Side-chain changes in a minibinder against MIX23

The binder covers a mostly helical surface of Protein MIX23, where nonpolar side chains lie among glutamates and arginines. All structures and outcomes here are computed predictions that no experiment has verified.

Target sequence: MAAPSGGVNCEEFAEFQELLKVMRTIDDRIVHELNTTVPTASFAGKIDASQTCKQLYESLMEAHASRDRVIKNCIAQTSSVVKQLREEREKNLDDLTLLKQLRKEQTKLKWMQSELNVEEVVNDRSWKVFNERCRIHFKPPKNE

Starting binder, 64 residues: QHLLSKRERKRAYETLGRLARRAAERGSERGFNAVMFDMGLFHAQDAEDQRYIEQAREYGKVFQ

Computed backbone of the complex, before any changes:
Amino acid sequence: MAAPSGGVNCEEFAEFQELLKVMRTIDDRIVHELNTTVPTASFAGKIDASQTCKQLYESLMEAHASRDRVIKNCIAQTSSVVKQLREEREKNLDDLTLLKQLRKEQTKLKWMQSELNVEEVVNDRSWKVFNERCRIHFKPPKNE
Amino acid sequence: QHLLSKRERKRAYETLGRLARRAAERGSERGFNAVMFDMGLFHAQDAEDQRYIEQAREYGKVFQ
């Protein structure tokens, strides 16, 4: 069975979260560059804003795709583990080790799903700033 | 021409290197390979960046 590519070790939530935090610094830097380097229409003309916006667009797409892959892969893996533990627990209802393992994985799954909500906020912020600063300089390929 | 500064890249590589090391220590080749793939997101710019990547790659020798 092929494991999803580009994922992180989903067994430890702290490592999952640490990876996402590092990946999200890319968005923070892009927002900073948009606010400091890409002029508004009244200041256009001193740099190649169209090329800068194209590069930032590509960086946003890459960063968002990478984080989406990590989150979805880990949610899918953890969901599978939860399902497996539920099936095993049904066979051994008195096994406290299985119950503790199941609760641990269920909690981790909830935390990973919460990270998806954080990701949506980060993505929305990044695209909002990108559109405000770049729409007069660069037209993204159509993506509805 | 680099989105991230040298300091920001260093911080990312140090974090990813620790994650790669921990994956190798747990025997997780899949986890190790995934972290090494994600290092590419930061687009190495100089020899110091490459040194961080090579140091992390050394942790994976256990998988042969």

Mutations always refer to the binder. Each candidate is made from, and compared with, the baseline, meaning the best design so far.

1. Does L4F/R30I/F37E bind the target less well than the starting design? Prediction: Yes, less well. At the start, binder L4 rests against target I26 and R29, binder R30 grazes the target, and binder F37 lies against target R69. The candidate cannot be placed reliably, so contacts cannot assign the blame. The start remains the baseline.

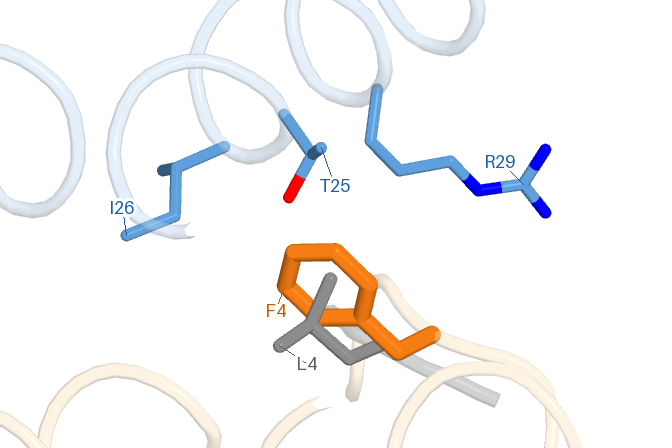
L4F beside target T25, I26 and R29, with the old side chain gray, the new one orange and target residues blue. These views use one predicted model apiece and draw its polar contacts as dashes; the description keeps to bonds found in a majority of the models.

2. How does G31F compare with the baseline? Prediction: It probably underperforms by a wide margin. Binder G31, in helix 2, makes no steady target contact, and with phenylalanine there the binding position becomes uncertain. The ring may lack room as this baseline sits on the target. Glycine stays.

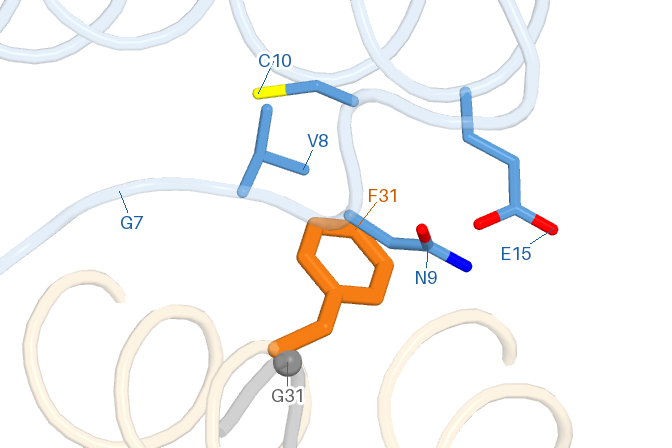
G31F laid onto the earlier design's pose, near target G7, V8, N9, C10 and E15.

3. Does D38A leave the target bound more firmly? Prediction: Yes, far more firmly. In helix 2, alanine gives up aspartate's salt bridge to target R69 but still touches target M23. The binder shifts, losing some contacts while bringing its L16, L19 and F37 against target V22, E18 and S66, respectively. A charge beside nonpolar M23 may cost more than the bridge repays. D38A is carried forward.

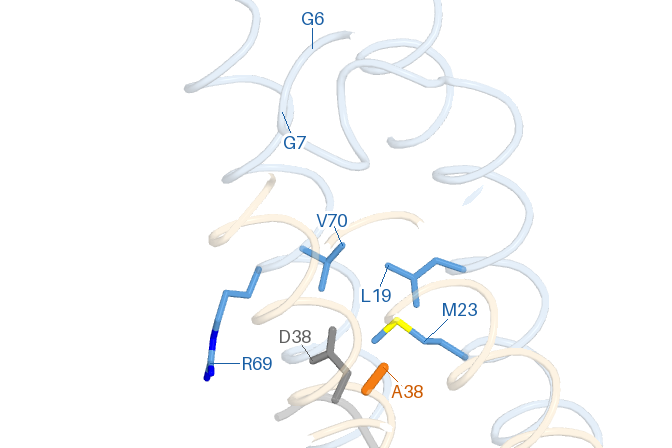
D38A with target L19, M23, R69 and V70.

4. With S28I, would the binder hold the target more firmly? Prediction: No, far less firmly. Binder S28, in a loop, touches target G7 and hydrogen-bonds to the backbone of target N9. Isoleucine only brushes target N9 and E11, and its lack of a hydroxyl plausibly explains the drop. Serine stays.

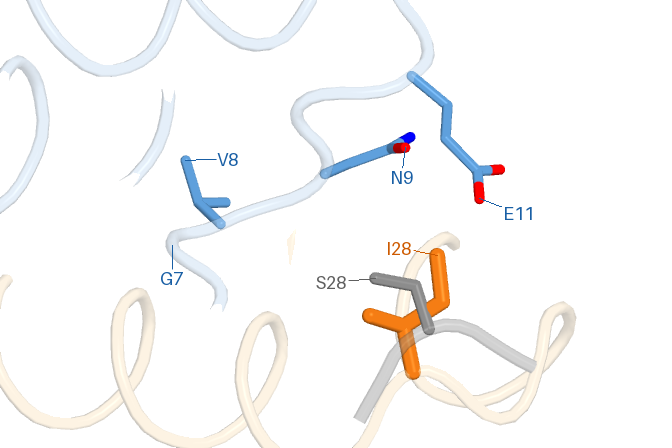
S28I near target G7, V8, N9 and E11.

5. Would one expect L41Y to bind less well than the baseline? Prediction: Yes, much weaker binding is expected. Binder L41, in helix 2, lies against target E62 and S66. Tyrosine keeps both and adds target I26 and A63, so the contacts alone do not explain the loss, though the ring may crowd the site. Leucine stays.

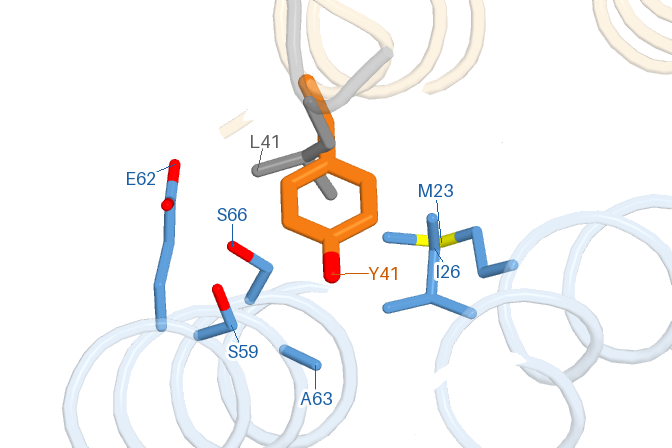
L41Y among target I26, E62, A63 and S66.

6. Does G31F, now alongside D38A, bind less well than the baseline? Prediction: No, it binds better. Glycine's backbone hydrogen bond to target N9 gives way to a ring nestled against target E15, F16 and L19. Only D38A separates this from candidate 2, suggesting that the shifted pose lets phenylalanine reach this largely nonpolar patch. G31F is carried forward.

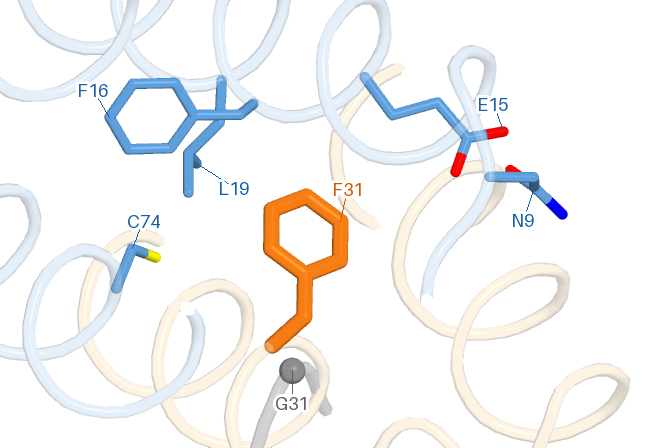
G31F with target N9, E15, F16 and L19.

7. How does L4F alone affect the binder? Prediction: It probably matches the baseline. Binder L4, in the opening loop, now only grazes target R29, whereas phenylalanine covers target T25, I26 and R29. Binder F37 loses its contact with target R69, which may offset the gain. The baseline is unchanged.

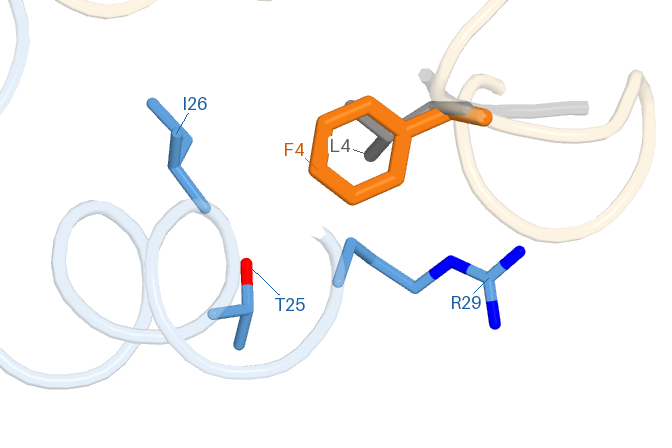
L4F next to target T25, I26 and R29.

8. Is the target held more firmly with L19R? Prediction: No, far less firmly. Binder L19, in helix 1, sits against target E15, E18 and L19, while the arginine candidate finds no dependable placement. Despite the nearby acids, this spot seems to need compact nonpolar packing. Leucine stays.

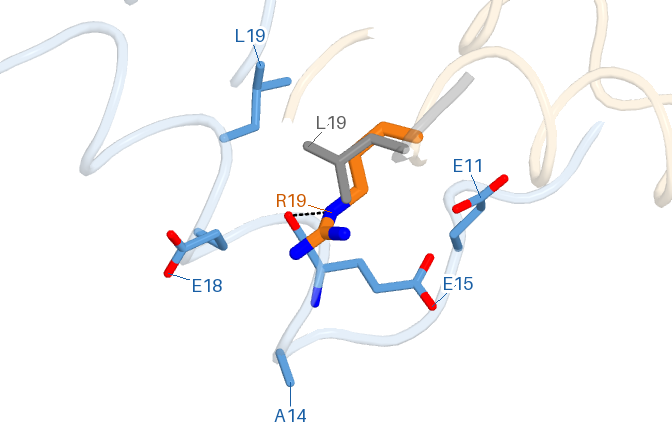
L19R facing target E15, E18 and L19.

9. Would E14R/H43E/Q50E give the binder a firmer hold? Prediction: No, a far weaker one. Binder positions 14 and 50, in helices 1 and 3, make no lasting target contact before or after. Binder H43, in a loop, skims target E62; glutamate loses that touch, and the pose shifts. Repulsion from E62 is possible, but no mutation is isolated. None is kept.

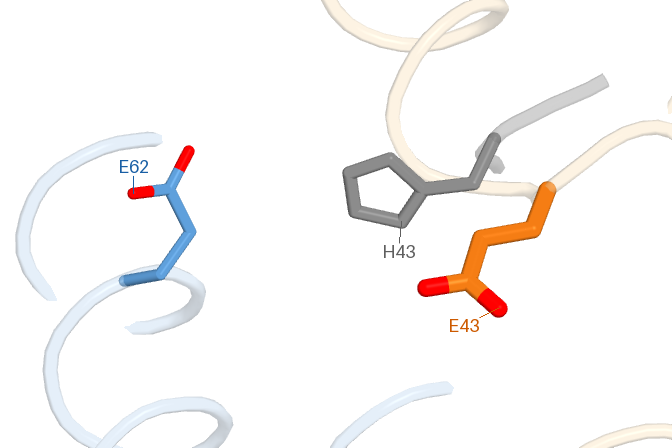
H43E and target E62.

10. Should F37E/L41Q/H43G be expected to bind less well? Prediction: Yes, weaker binding is expected. Binder F37 lies against target S66, R69 and V70; glutamate hydrogen-bonds to S66 and pairs with R69 but leaves V70. Binder Q41 adds hydrogen bonds to target E62 and the A63 backbone, while binder G43 makes no steady contact. The new bonds may not repay the cost of stripping water from polar groups. The set is dropped.

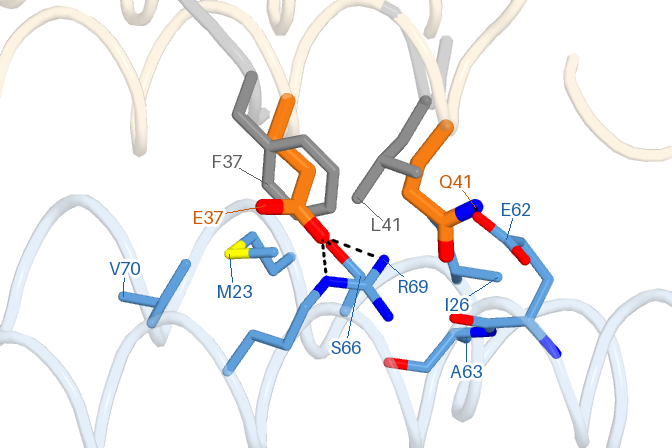
L41Q and F37E with target I26, E62, A63, S66, R69 and V70.

11. Does R30M bind less well than the baseline? Prediction: No, about as well. Binder R30, in helix 2, leans on target Q77, and methionine touches target C74 too. Neither the charge nor the extra contact appears to matter much. Arginine stays.

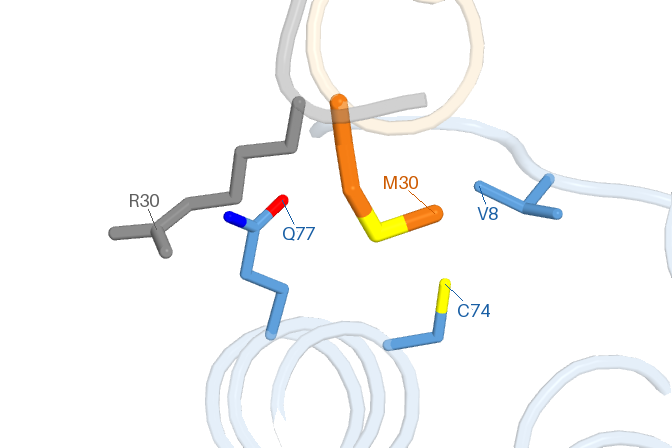
R30M near target V8, C74 and Q77.

12. How does R26K/F31D/F37N fare against the baseline? Prediction: It probably falls far short. Binder K26 keeps arginine's salt bridge to target E15 but not to E11. Binder D31 leaves target E15, F16 and L19 for backbone hydrogen bonds with target V8 and N9, and binder N37 lets go of target S66, R69 and V70. Lost ring packing is a plausible cause, though the mutations cannot be separated. None is kept.

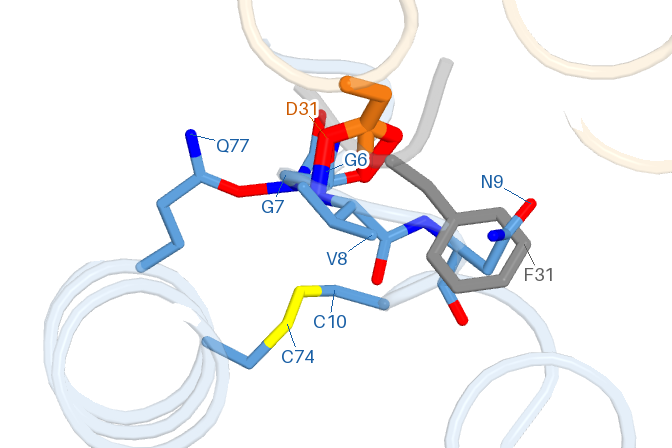
F31D beside target G7, V8 and N9.

13. Does A12S/R26K/A34G leave the target more firmly bound? Prediction: No, far less firmly. Binder position 12, in helix 1, meets the target only lightly as either residue. Binder K26 again lacks the bridge to target E11, and binder G34 loses alanine's faint contact with target L19 and V70. These small changes hardly explain so large a drop, although glycine may also loosen helix 2. The baseline stands.

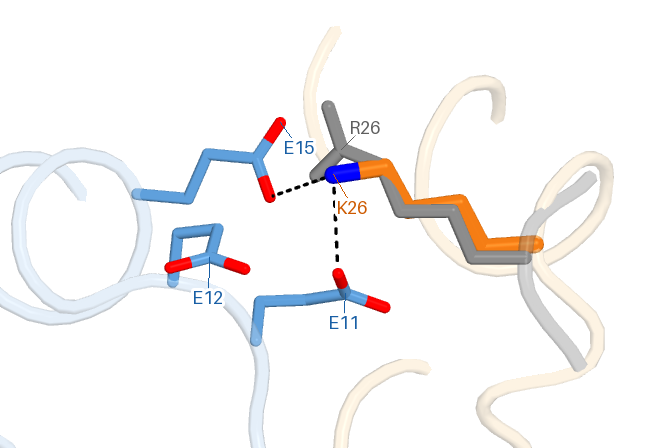
R26K with target E11, E12 and E15.

14. With R18M, would the binder grip more firmly? Prediction: No, about as firmly as before. Binder R18, in helix 1, forms a salt bridge with target E18, while methionine makes no steady contact. The bridge seems dispensable, as ion pairs exposed to water often are. Arginine stays.

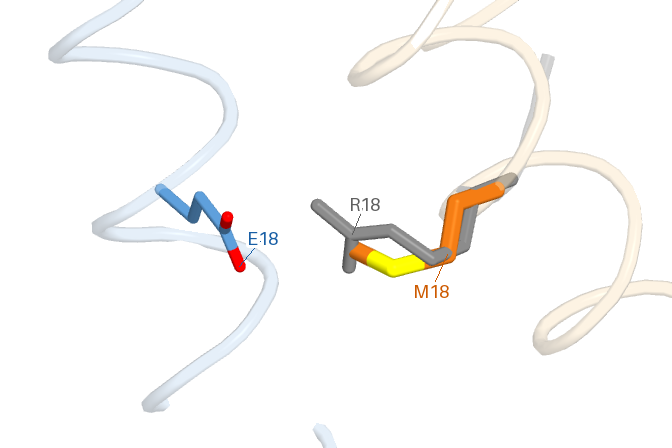
R18M and target E18.

15. Would one anticipate weaker binding from L4F/T15R/F37E? Prediction: No, better binding is anticipated. Binder F4 again covers target T25, I26 and R29. In helix 1, binder R15 keeps threonine's contact with target V22 and forms a salt bridge with target E18, while binder R18 and R22 lose their bridges. Binder E37 trades ring packing for a hydrogen bond to target S66 and a bridge to target R69. Since L4F alone is neutral, the gain may come from either new charge pair or from the combination. All three are carried forward.

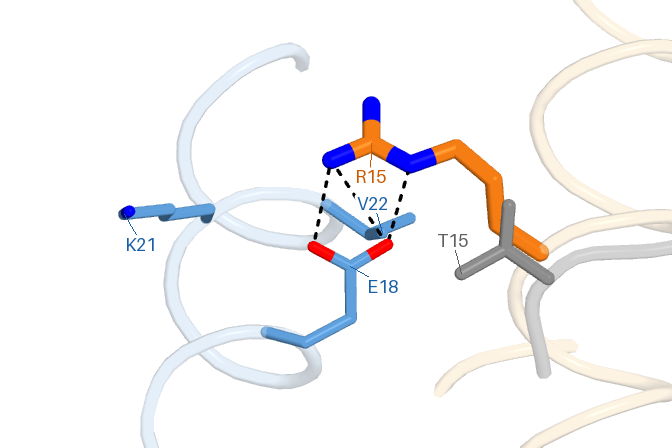
T15R beside target E18, K21 and V22.

16. What does E8Y/R26D/F31I do to this binder? Prediction: It probably matches the baseline. Binder Y8, in helix 1, replaces a salt bridge to target R29 with packing there and hydrogen bonds to target T25 and I26. Binder D26 gives up the bridges to target E11 and E15 and sets a like charge near E15. Binder I31 still touches target E15 and F16, but not L19, and its backbone bonds to target E11. Gains and losses may cancel. The baseline stands.

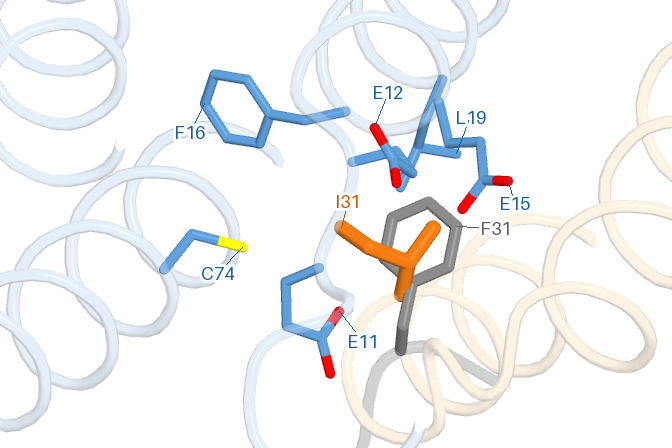
F31I among target E11, E15, F16 and L19.

17. Is the target bound more firmly with A38T? Prediction: No, about as firmly. Threonine keeps alanine's contact with target M23 and also reaches target L19, consistent with a site that accepts small, uncharged side chains. Alanine stays.

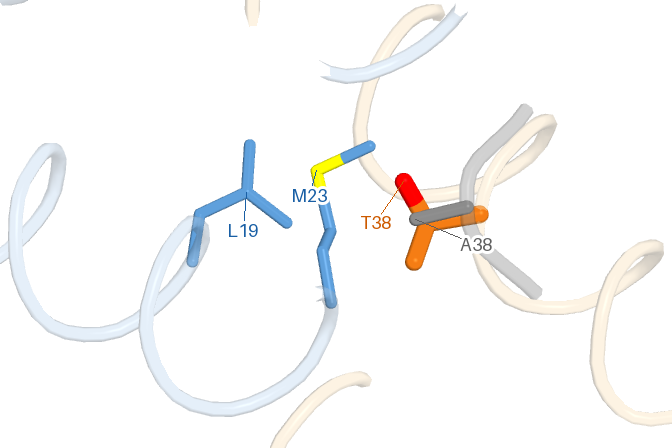
A38T with target L19 and M23.

18. Would R15S/L41Y/H43R tighten the binder's hold? Prediction: No, it loosens it greatly. Binder S15 reduces the salt bridge with target E18 to a hydrogen bond and leaves target V22. Binder Y41 touches target I26 and E62, as leucine does, and binder R43 gains a bridge to E62. Candidate 5 makes tyrosine a suspect, but its share here is unknown. None is kept.

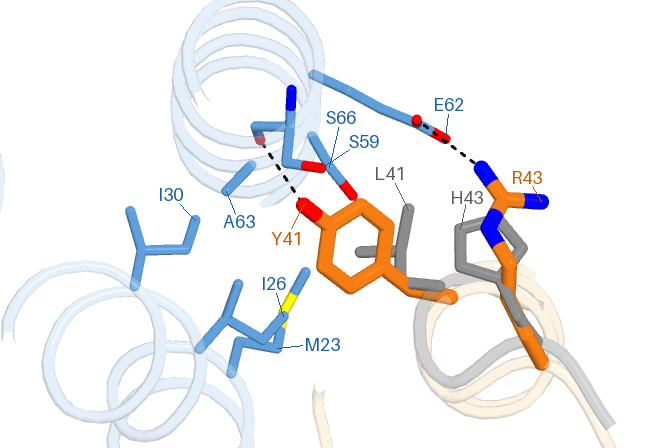
L41Y and H43R near target I26, S59, E62 and S66.

The best design overall is candidate 15, which carries L4F/T15R/G31F/F37E/D38A. Its interface is modelled with confidence, and it is predicted to bind far better than the start.

Final sequence: QHLFSKRERKRAYERLGRLARRAAERGSERFFNAVMEAMGLFHAQDAEDQRYIEQAREYGKVFQ

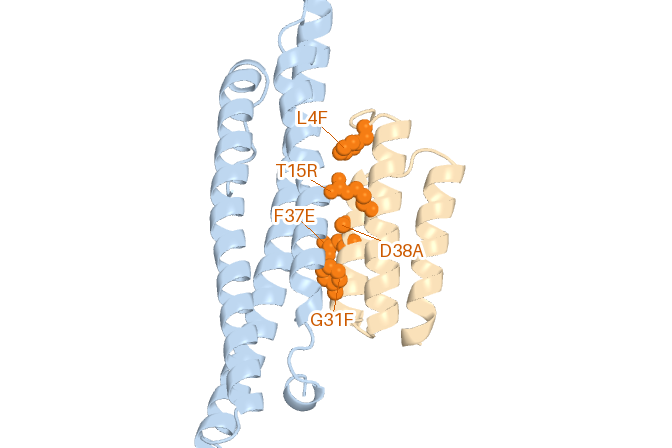
The final complex, with the target pale blue, the binder pale orange and side chains that differ from the start as orange spheres.

What does MIX23 want from a binder? The predictions favor a nonpolar center: binder L19, F31 and V35 around target L19, and binder L16, A38, L41 and F42 along target V22, M23 and I26. Binder position 38 does best small and uncharged, and phenylalanine at 31 helps only once D38 is replaced.

Around that center, the favored design pairs binder R15 with target E18 and binder E37 with target R69, though their benefit appears only in a combination that includes L4F. It also keeps a hydrogen-bonding serine at binder position 28, while positions 4, 18 and 30 tolerate the single swaps tried. The predictions argue against aspartate at binder position 38, arginine at 19, isoleucine at 28 and tyrosine at 41, and against assuming that an extra contact or salt bridge means a firmer hold.